Editing a minibinder against a Blastopirellula protein

The target, a carboxypeptidase regulatory-like domain-containing protein from Blastopirellula: MLLCAAVIVGLGAGCAGRNSNYPELAEVTGAVTVNGKPVENVSIMFDPESGGHASHGLTDAAGKFRLKYTGSTHGAELGPHKVTFIYGDADGPADVLPRKYADQTSSMNAEVTQEGPNEFTFDLKGK

The starting binder, an 85-residue minibinder: SLDISEDYKWALENPEGYIFLSKAYPRYIKEAKKEYKRLKKEAEEKKATEKDREKVREAKERVFFYKFILYLIKINMPKEVKQNL

The two are predicted to dock like this:
């Protein structure tokens, strides 16, 4: 029932002093696998190389994610992004990702386009 | 439901933001975990509706979003800011 666009943003003591003339966004979805297997509870950040605002997603039980840009707004800025991964299960094991991704020694890239579709599959390989 | 990017970007621009957020986010995480566990338990103890399941998902996402921001704050904190902690 709750609509992503209609979600009320809790703007408590946040950094609301900046001008909100942010760039055009596009929807971004995708999946994360570890050595070919879907993985839940992986946090994904798309950090635009332009220096704008990052977008964040969390994989579900099928390893699927959808990016959020700000509180109730889905999507990411257009253009190239540096993509990083963090495992963080509220109740689960800590060592799900291959070490090079868990230690942030590697990142991946994605290009978000207005035309789309912006559907990305990330297979995190390694030991 | 959160603007994770804004808090992190603010901290990058303001050294006092690193200090404030690094002290605040552990509490936000603790509170968010408490709410997630409460809602999850309630949904398990009754005939959960899809609206109930959505609330559990949103609470879980909030826990992970707060953890993500705290992690980013910690790895990007300037050395001079760390000396004041």
């Amino acid at each position: 029932m709750l609509l992503c666009a209609a979600v009320i943003v809790g703007l408590g003591a946040g950094c609301a002093g900046r001008n909100s003339n942010y760039p055009e966004l596009a929807e971004v979805t995708g999946a994360v696998t570890v050595n070919g297997k879907p993985v839940e509870n992986v946090s994904i950040m798309f950090d635009p190389e332009s220096g704008g605002h990052a977008s964040h997603g969390l994989t579900d039980a099928a390893g699927k994610f959808r990016l959020k840009y700000t509180g109730s707004t889905h999507g990411a800025e257009l253009g190239p992004h540096k993509v990083t991964f963090i495992y963080g299960d509220a109740d689960g094991p800590a060592d799900v990702l291959p070490r090079k991704y868990a230690d942030q020694t590697s990142s991946m890239n994605a290009e978000v386009t207005q035309e789309g579709p912006n559907e990305f599959t990330f297979d995190l390989k390694g030991k | 439901s959160l603007d994770i990017s804004e808090d992190y970007k603010w901290a990058l621009e303001n050294p006092e933001g690193y200090i404030f957020l690094s002290k605040a986010y552990p509490r936000y995480i603790k509170e968010a975990k408490k709410e997630y566990k409460r809602l999850k338990k309630e949904a398990e103890e009754k005939k959960a509706t899809e609206k109930d399941r959505e609330k559990v998902r949103e609470a879980k996402e909030r826990v992970f979003f707060y953890k993500f921001i705290l992690y980013l704050i910690k790895i990007n904190m300037p050395k001079e800011v760390k000396q004041n902690l």

The site is a face of strands carrying target S43, M45, H56, L58 and I86, bordered by loops around H53 and D89. The binder's third helix lies across the strands, while its first meets the H53 loop. Below, labels like M45 always mean target residues, and binder residues go by position. Every structure and binding outcome here is computed, and nothing has been measured.

1. The starting binder is the first incumbent, the design to beat. Its tyrosine at position 71, in the third helix, rests against I86 and Q104. If you change Y to K at position 71, predicted binding stays put. The binder shifts, and the lysine keeps I86 while forming a salt bridge with D95, perhaps an even trade for the ring. The incumbent stays.

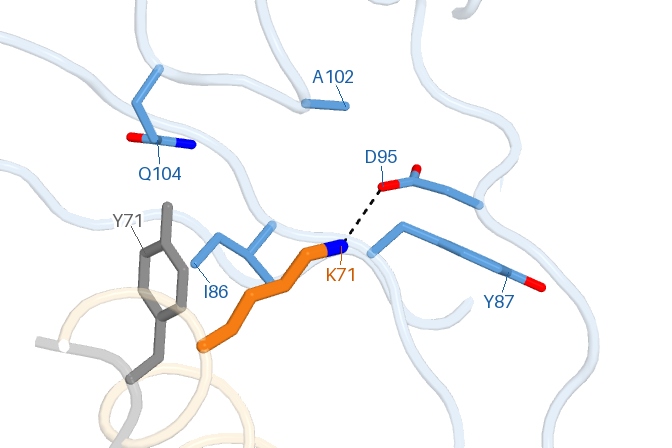
Y to K at position 71 near target I86, D95 and Q104, with the old side chain gray, the new one orange and target residues blue. Dashes in these pictures mark polar contacts in a single prediction; the text goes by what most predictions agree on, which may be fewer bonds.

2. Next is F to M at position 68, where the ring sits on S43, I44, M45, H56 and I86. The predicted effect is that binding gets much stronger. In a shifted pose, methionine gives up H56 and reaches T84. A flexible, unbranched hydrophobic chain probably fits these strands better than a rigid ring. This becomes the incumbent.

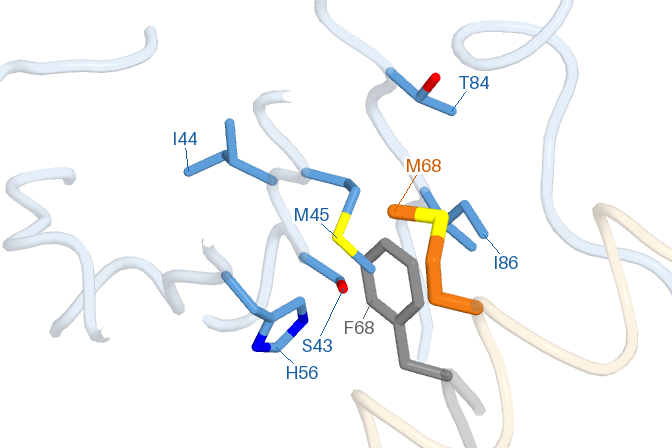
F to M at position 68, with target S43, M45, H56, T84 and I86.

3. This mutant has D to P at position 3, L to K at 12, F to A at 64 and Y to K at 71. Position 3 touches H53, 12 is free, 64 spans N41, S43, L58 and G88 to A90, and 71 meets I86 and P98. Our model estimates that the edits boost binding. The binder resettles, with proline adding Y69, lysine 12 pairing with D47, alanine keeping only L58, and lysine 71 hydrogen bonding to the A102 backbone. The new charge pair may help, though no edit is isolated. All are carried forward.

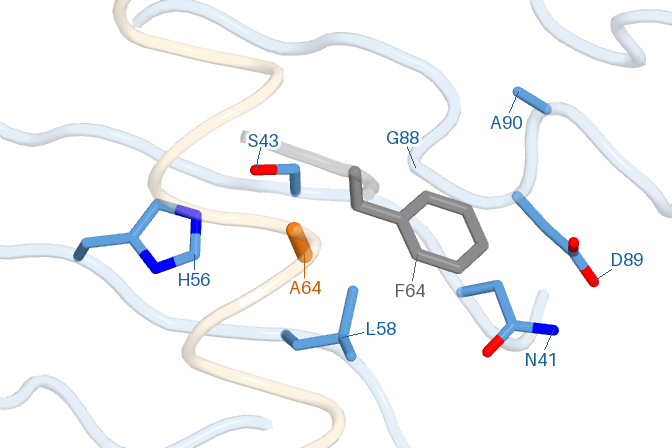
F to A at position 64, with target N41, L58 and G88 to A90.

4. Now come L to Q at position 2, Y to R at 8, Y to L at 28 and K to A at 71. Position 2 grazes T70 and G71, 8 lies on M45, 28 is free, and 71 meets I86 and A102. The variant's predicted grip is far looser than before. Arginine pairs with D47, but alanine only brushes I86 and the shifted binder loses contacts with Y69 and T70. One salt bridge apparently cannot replace the lost packing.

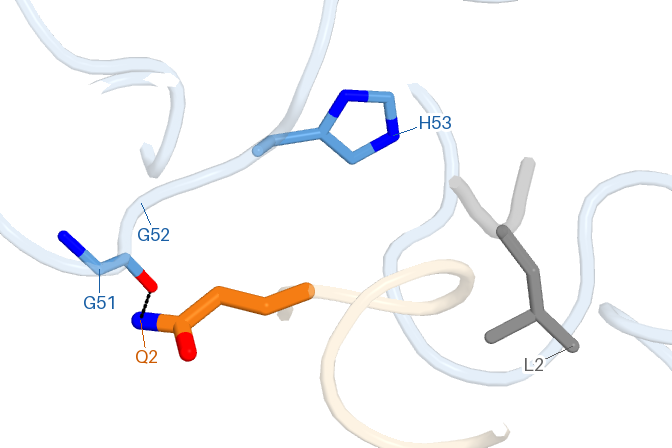
L to Q at position 2 near target G51 to H53, with the old binder laid onto the new pose.

5. The edits are I to V at position 4, R to H at 27, Y to S at 28 and Y to F at 66. Only position 4 has steady contacts, with Y69 and T70. Computed for this mutant: much weaker binding. The pose moves, leaving valine skimming A54 without the backbone hydrogen bond to Y69. The other edits might also disturb the binder's fold.

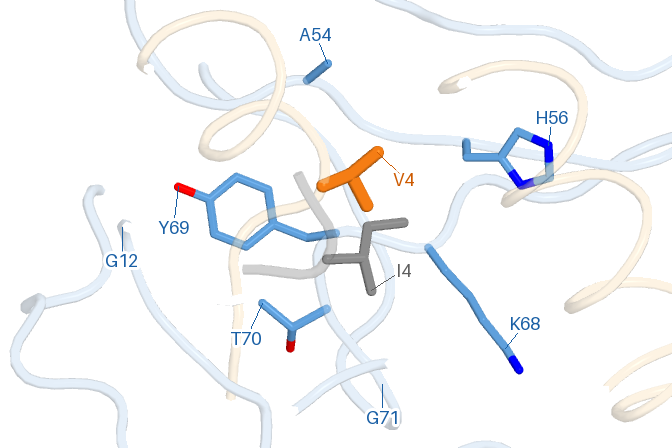
I to V at position 4, with target A54, Y69 and T70.

6. Neither residue replaced here touches the target steadily. If you change Y to Q at position 18, in the second helix, and E to K at 50, in the third, predicted binding goes up. The new residues stay clear too, so direct contacts don't explain it. Elsewhere, arginine 57 gains a hydrogen bond to the L58 backbone and lysine 71 loses its bond to A102. Both edits are kept.

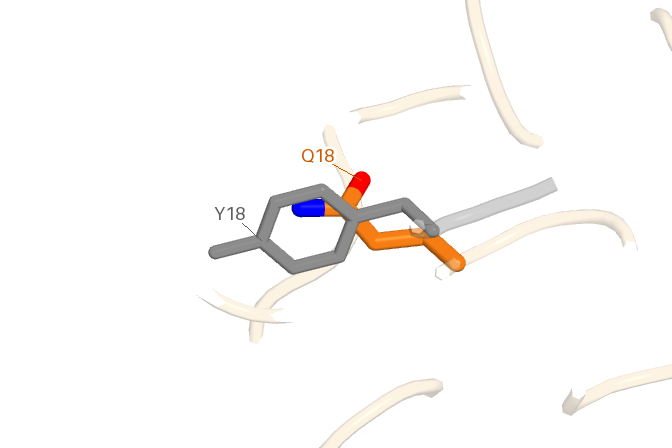
Y to Q at position 18, with no target residue close enough to draw.

7. This mutant combines K to R at position 9 with L to V at 21, L to V at 72 and I to V at 75. Position 9 leans on G52 and H53, 21 is free, 72 covers M45, I86 and Q104, and 75 touches Q104. The predicted effect is stronger binding. Arginine hydrogen bonds to H53 and the G51 backbone, valine 72 makes only light contact, and tyrosine 8 gains a hydrogen bond to D47. Smaller side chains may let the helices settle better. This is the new incumbent.

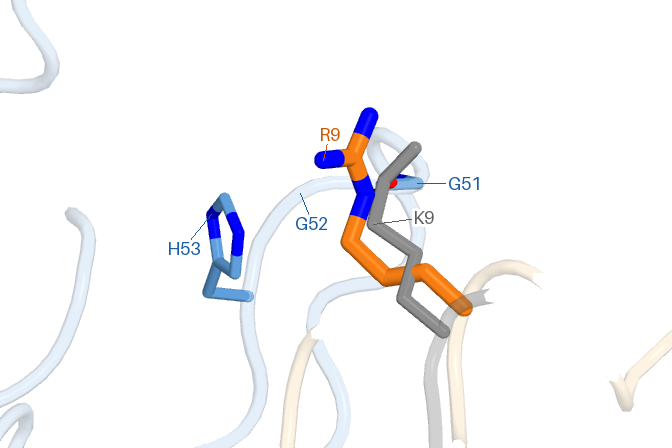
K to R at position 9, with target G51, G52 and H53.

8. Next are R to K at position 9, which engages G51 to H53, and K to M at 37, which grazes D91. Our model estimates essentially no change in binding. Lysine keeps only its packing on H53, and methionine makes no steady contact. The lost hydrogen bonds seem to be worth little, and the incumbent stays.

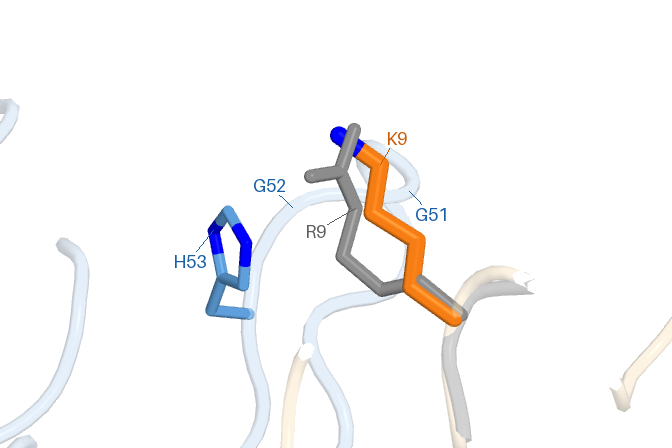
R to K at position 9, beside target G51 to H53.

9. Here we have R to Q at position 9, K to M at 40, A to L at 64 and K to S at 71. Position 9 holds the H53 loop, 40 is free, 64 touches L58 and G88, and 71 lies along I86 and Q104. The modelled grip is far looser. Glutamine still reaches the loop and leucine adds D89, but serine loses contact and methionine 68 leaves T84. Shortening 71 or crowding 64 could be responsible.

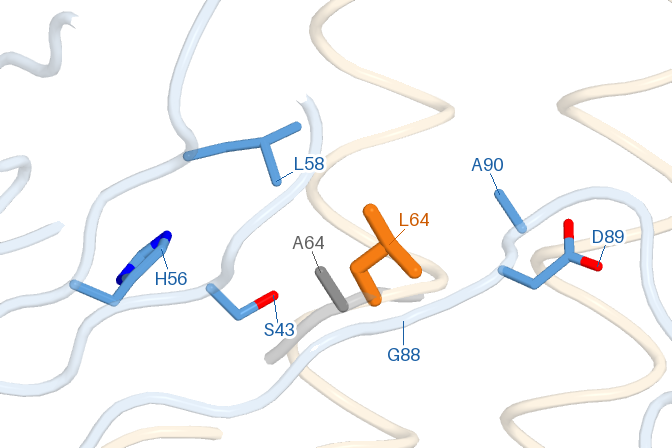
A to L at position 64, with target L58, G88 and D89.

10. The edits are K to L at position 12, V to L at 21, F to Y at 65 and M to L at 68. Position 12 pairs with D47, 21 is free, 65 rests on H56, and 68 covers S43 to M45 and T84 to I86. Computed for this mutant: far weaker binding. No reliable pose emerges. The salt bridge is necessarily gone, and branched leucine may fit the strands poorly.

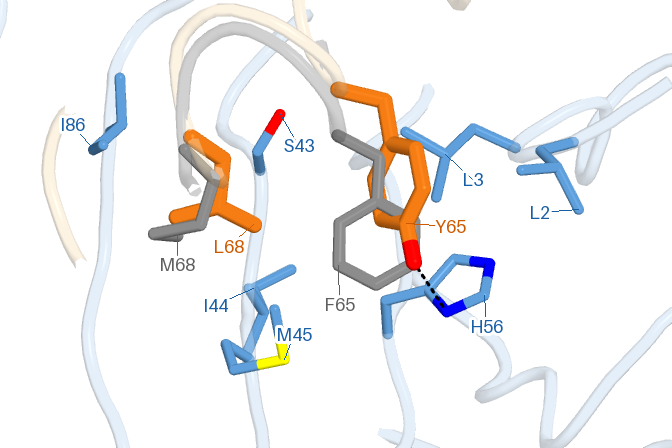
M to L at position 68 and F to Y at 65, with target S43, M45, H56 and I86.

11. Arginine 9 hydrogen bonds to G51 and H53. If you change R to K at position 9 alone, predicted binding stays about the same. Lysine again just rests on H53, which suggests that mutant 7 owes its gain mainly to the valine edits. The incumbent keeps arginine.

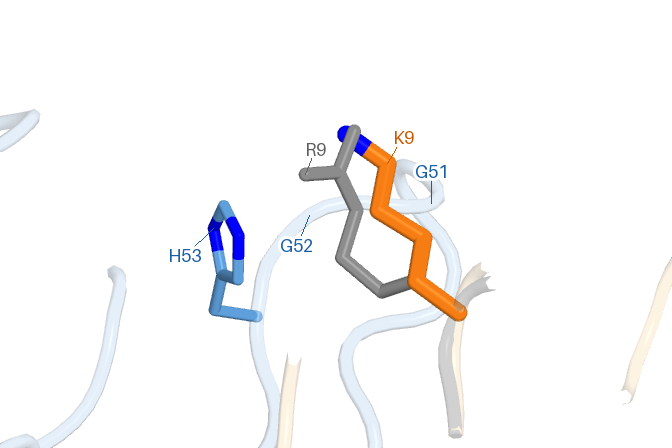
R to K at position 9, with target G51, G52 and H53.

12. This mutant has Y to F at position 36, R to K at 57, F to P at 65 and M to W at 68. Position 36 is free, 57 bonds to the L58 backbone, 65 meets H56, and 68 sits on the strands. The expected effect is much weaker binding, with no dependable pose. Proline tends to break helices, and tryptophan may be too bulky here.

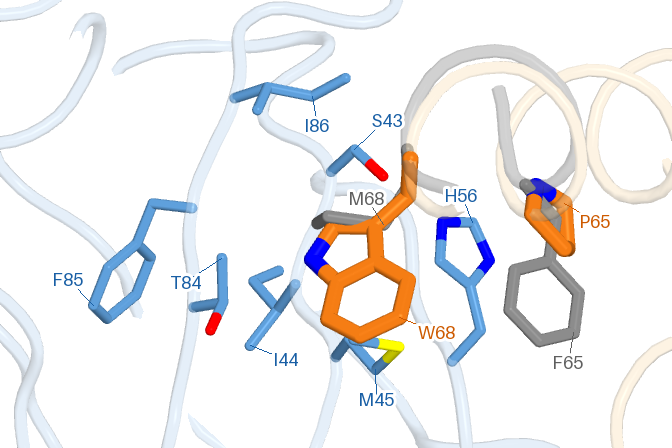
M to W at position 68 and F to P at 65, laid onto the earlier pose near target M45, H56 and I86.

13. Next are Y to L at position 8, where tyrosine touches M45, D47 and A54, and M to R at 68, over M45 and I86. Our model estimates sharply diminished binding and cannot place the binder with confidence. Leucine has no hydroxyl to offer D47, and arginine would put a charge on a largely hydrophobic patch.

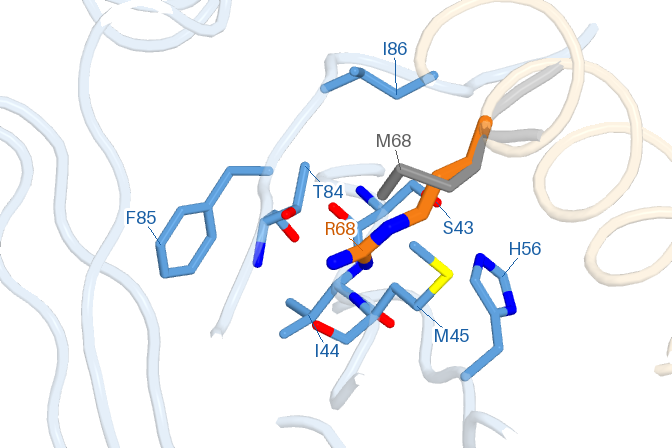
M to R at position 68, laid onto the earlier pose near target M45, T84 and I86.

14. The edits are S to G at position 1, L to M at 2, K to R at 12 and A to L at 64. These positions respectively graze T70 and G71, touch H53, pair with D47, and meet L58 and G88. The predicted grip is looser. Methionine adds T70, arginine adds backbone bonds to G51 and G52, and leucine reaches D89 and A90. Yet position 68 loses T84 and 69 loses M45, as in mutant 9, hinting that leucine 64 nudges the helix out of place.

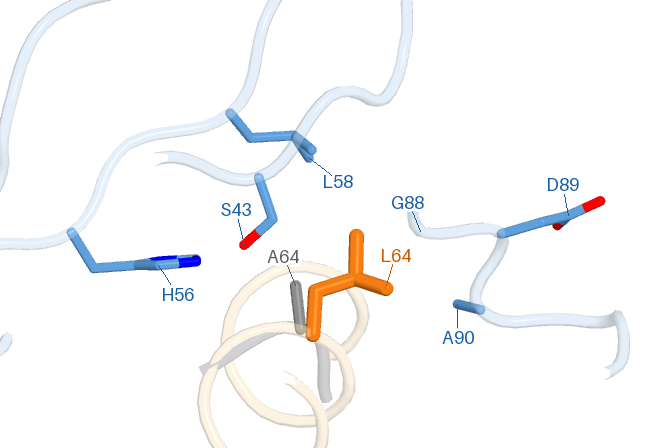
A to L at position 64, beside target L58 and G88 to A90.

15. Now come Y to L at position 8, A to V at 64, F to Y at 65 and K to R at 67. The old residues meet M45, D47 and A54; L58 and G88; H56; and the D89 backbone, respectively. Computed for this mutant: much weaker binding. There is no trustworthy pose even with methionine 68 intact. Losing tyrosine 8 or enlarging 64 and 65 may be the cause.

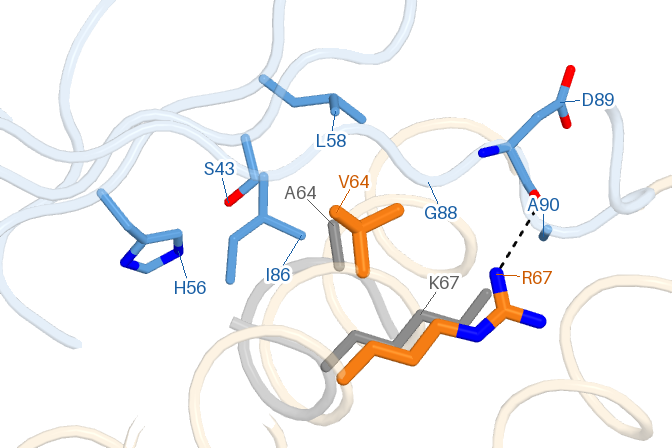
A to V at position 64 and K to R at 67, with target L58, G88 and D89.

16. Lysine 60 bonds to N41 and touches L58, while methionine 68 bridges the strands. If you change K to F at position 60 and M to T at 68, predicted binding goes down. The ring spreads over N41, L58 and G88 to A90. Threonine bonds to S43 and keeps M45 and I86, but seems too short to cover the whole patch.

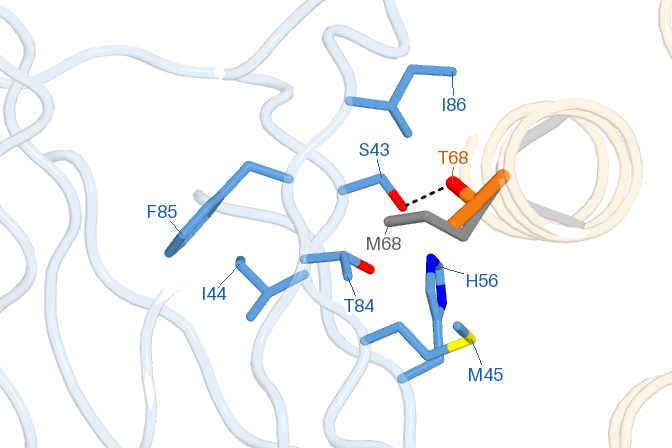
M to T at position 68, with target S43, M45, T84 and I86.

17. This mutant has Y to L at position 8, R to K at 9, F to Y at 65 and M to R at 68. The old residues engage M45, D47 and A54; the H53 loop; H56; and the central strands, respectively. The predicted effect is far weaker binding, without a credible pose. The edits at 8 and 68, shared with mutant 13, are probably enough to explain it.

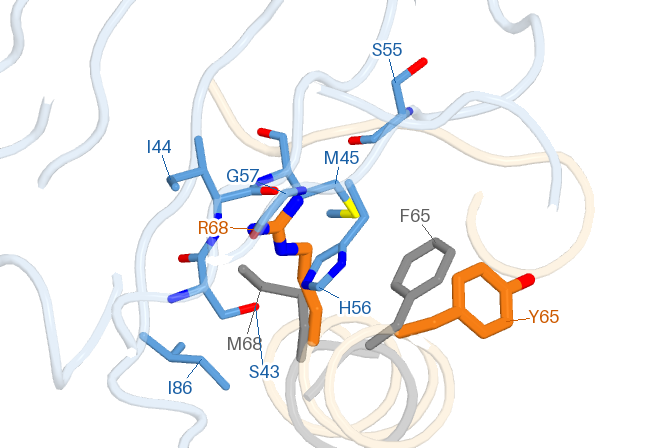
M to R at position 68 and F to Y at 65, laid onto the earlier pose near target M45, H56 and I86.

The best design is mutant 7, which also carries the edits of mutants 2, 3 and 6. It has a confidently modelled interface and is predicted to bind far better than the start.

Its sequence: SLPISEDYRWAKENPEGQIFVSKAYPRYIKEAKKEYKRLKKEAEEKKATKKDREKVREAKERVAFYKMILKVIKVNMPKEVKQNL

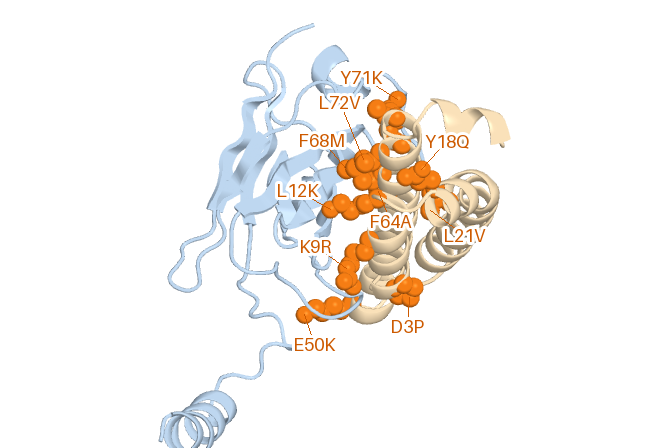
The final complex, with the target pale blue, the binder pale orange and side chains that differ from the start as orange spheres.

The predictions favor, above all, a flexible hydrophobic methionine at position 68, spanning S43 to M45 and T84 to I86. Around it they favor a small residue at 64, phenylalanine at 65 against H56, and a long side chain at 71 along I86. On the first helix they favor tyrosine at 8 and lysine at 12, both engaging D47, with either arginine or lysine at 9 beside H53. These surrounding preferences mostly come from grouped edits and are less certain.

The predictions argue against a ring at 68 and, more tentatively, against charged or branched residues there, enlarging 64, shortening 71, or replacing tyrosine 8 or phenylalanine 65. Extra contacts at the edges do not appear to pay when the fit on the central strands suffers.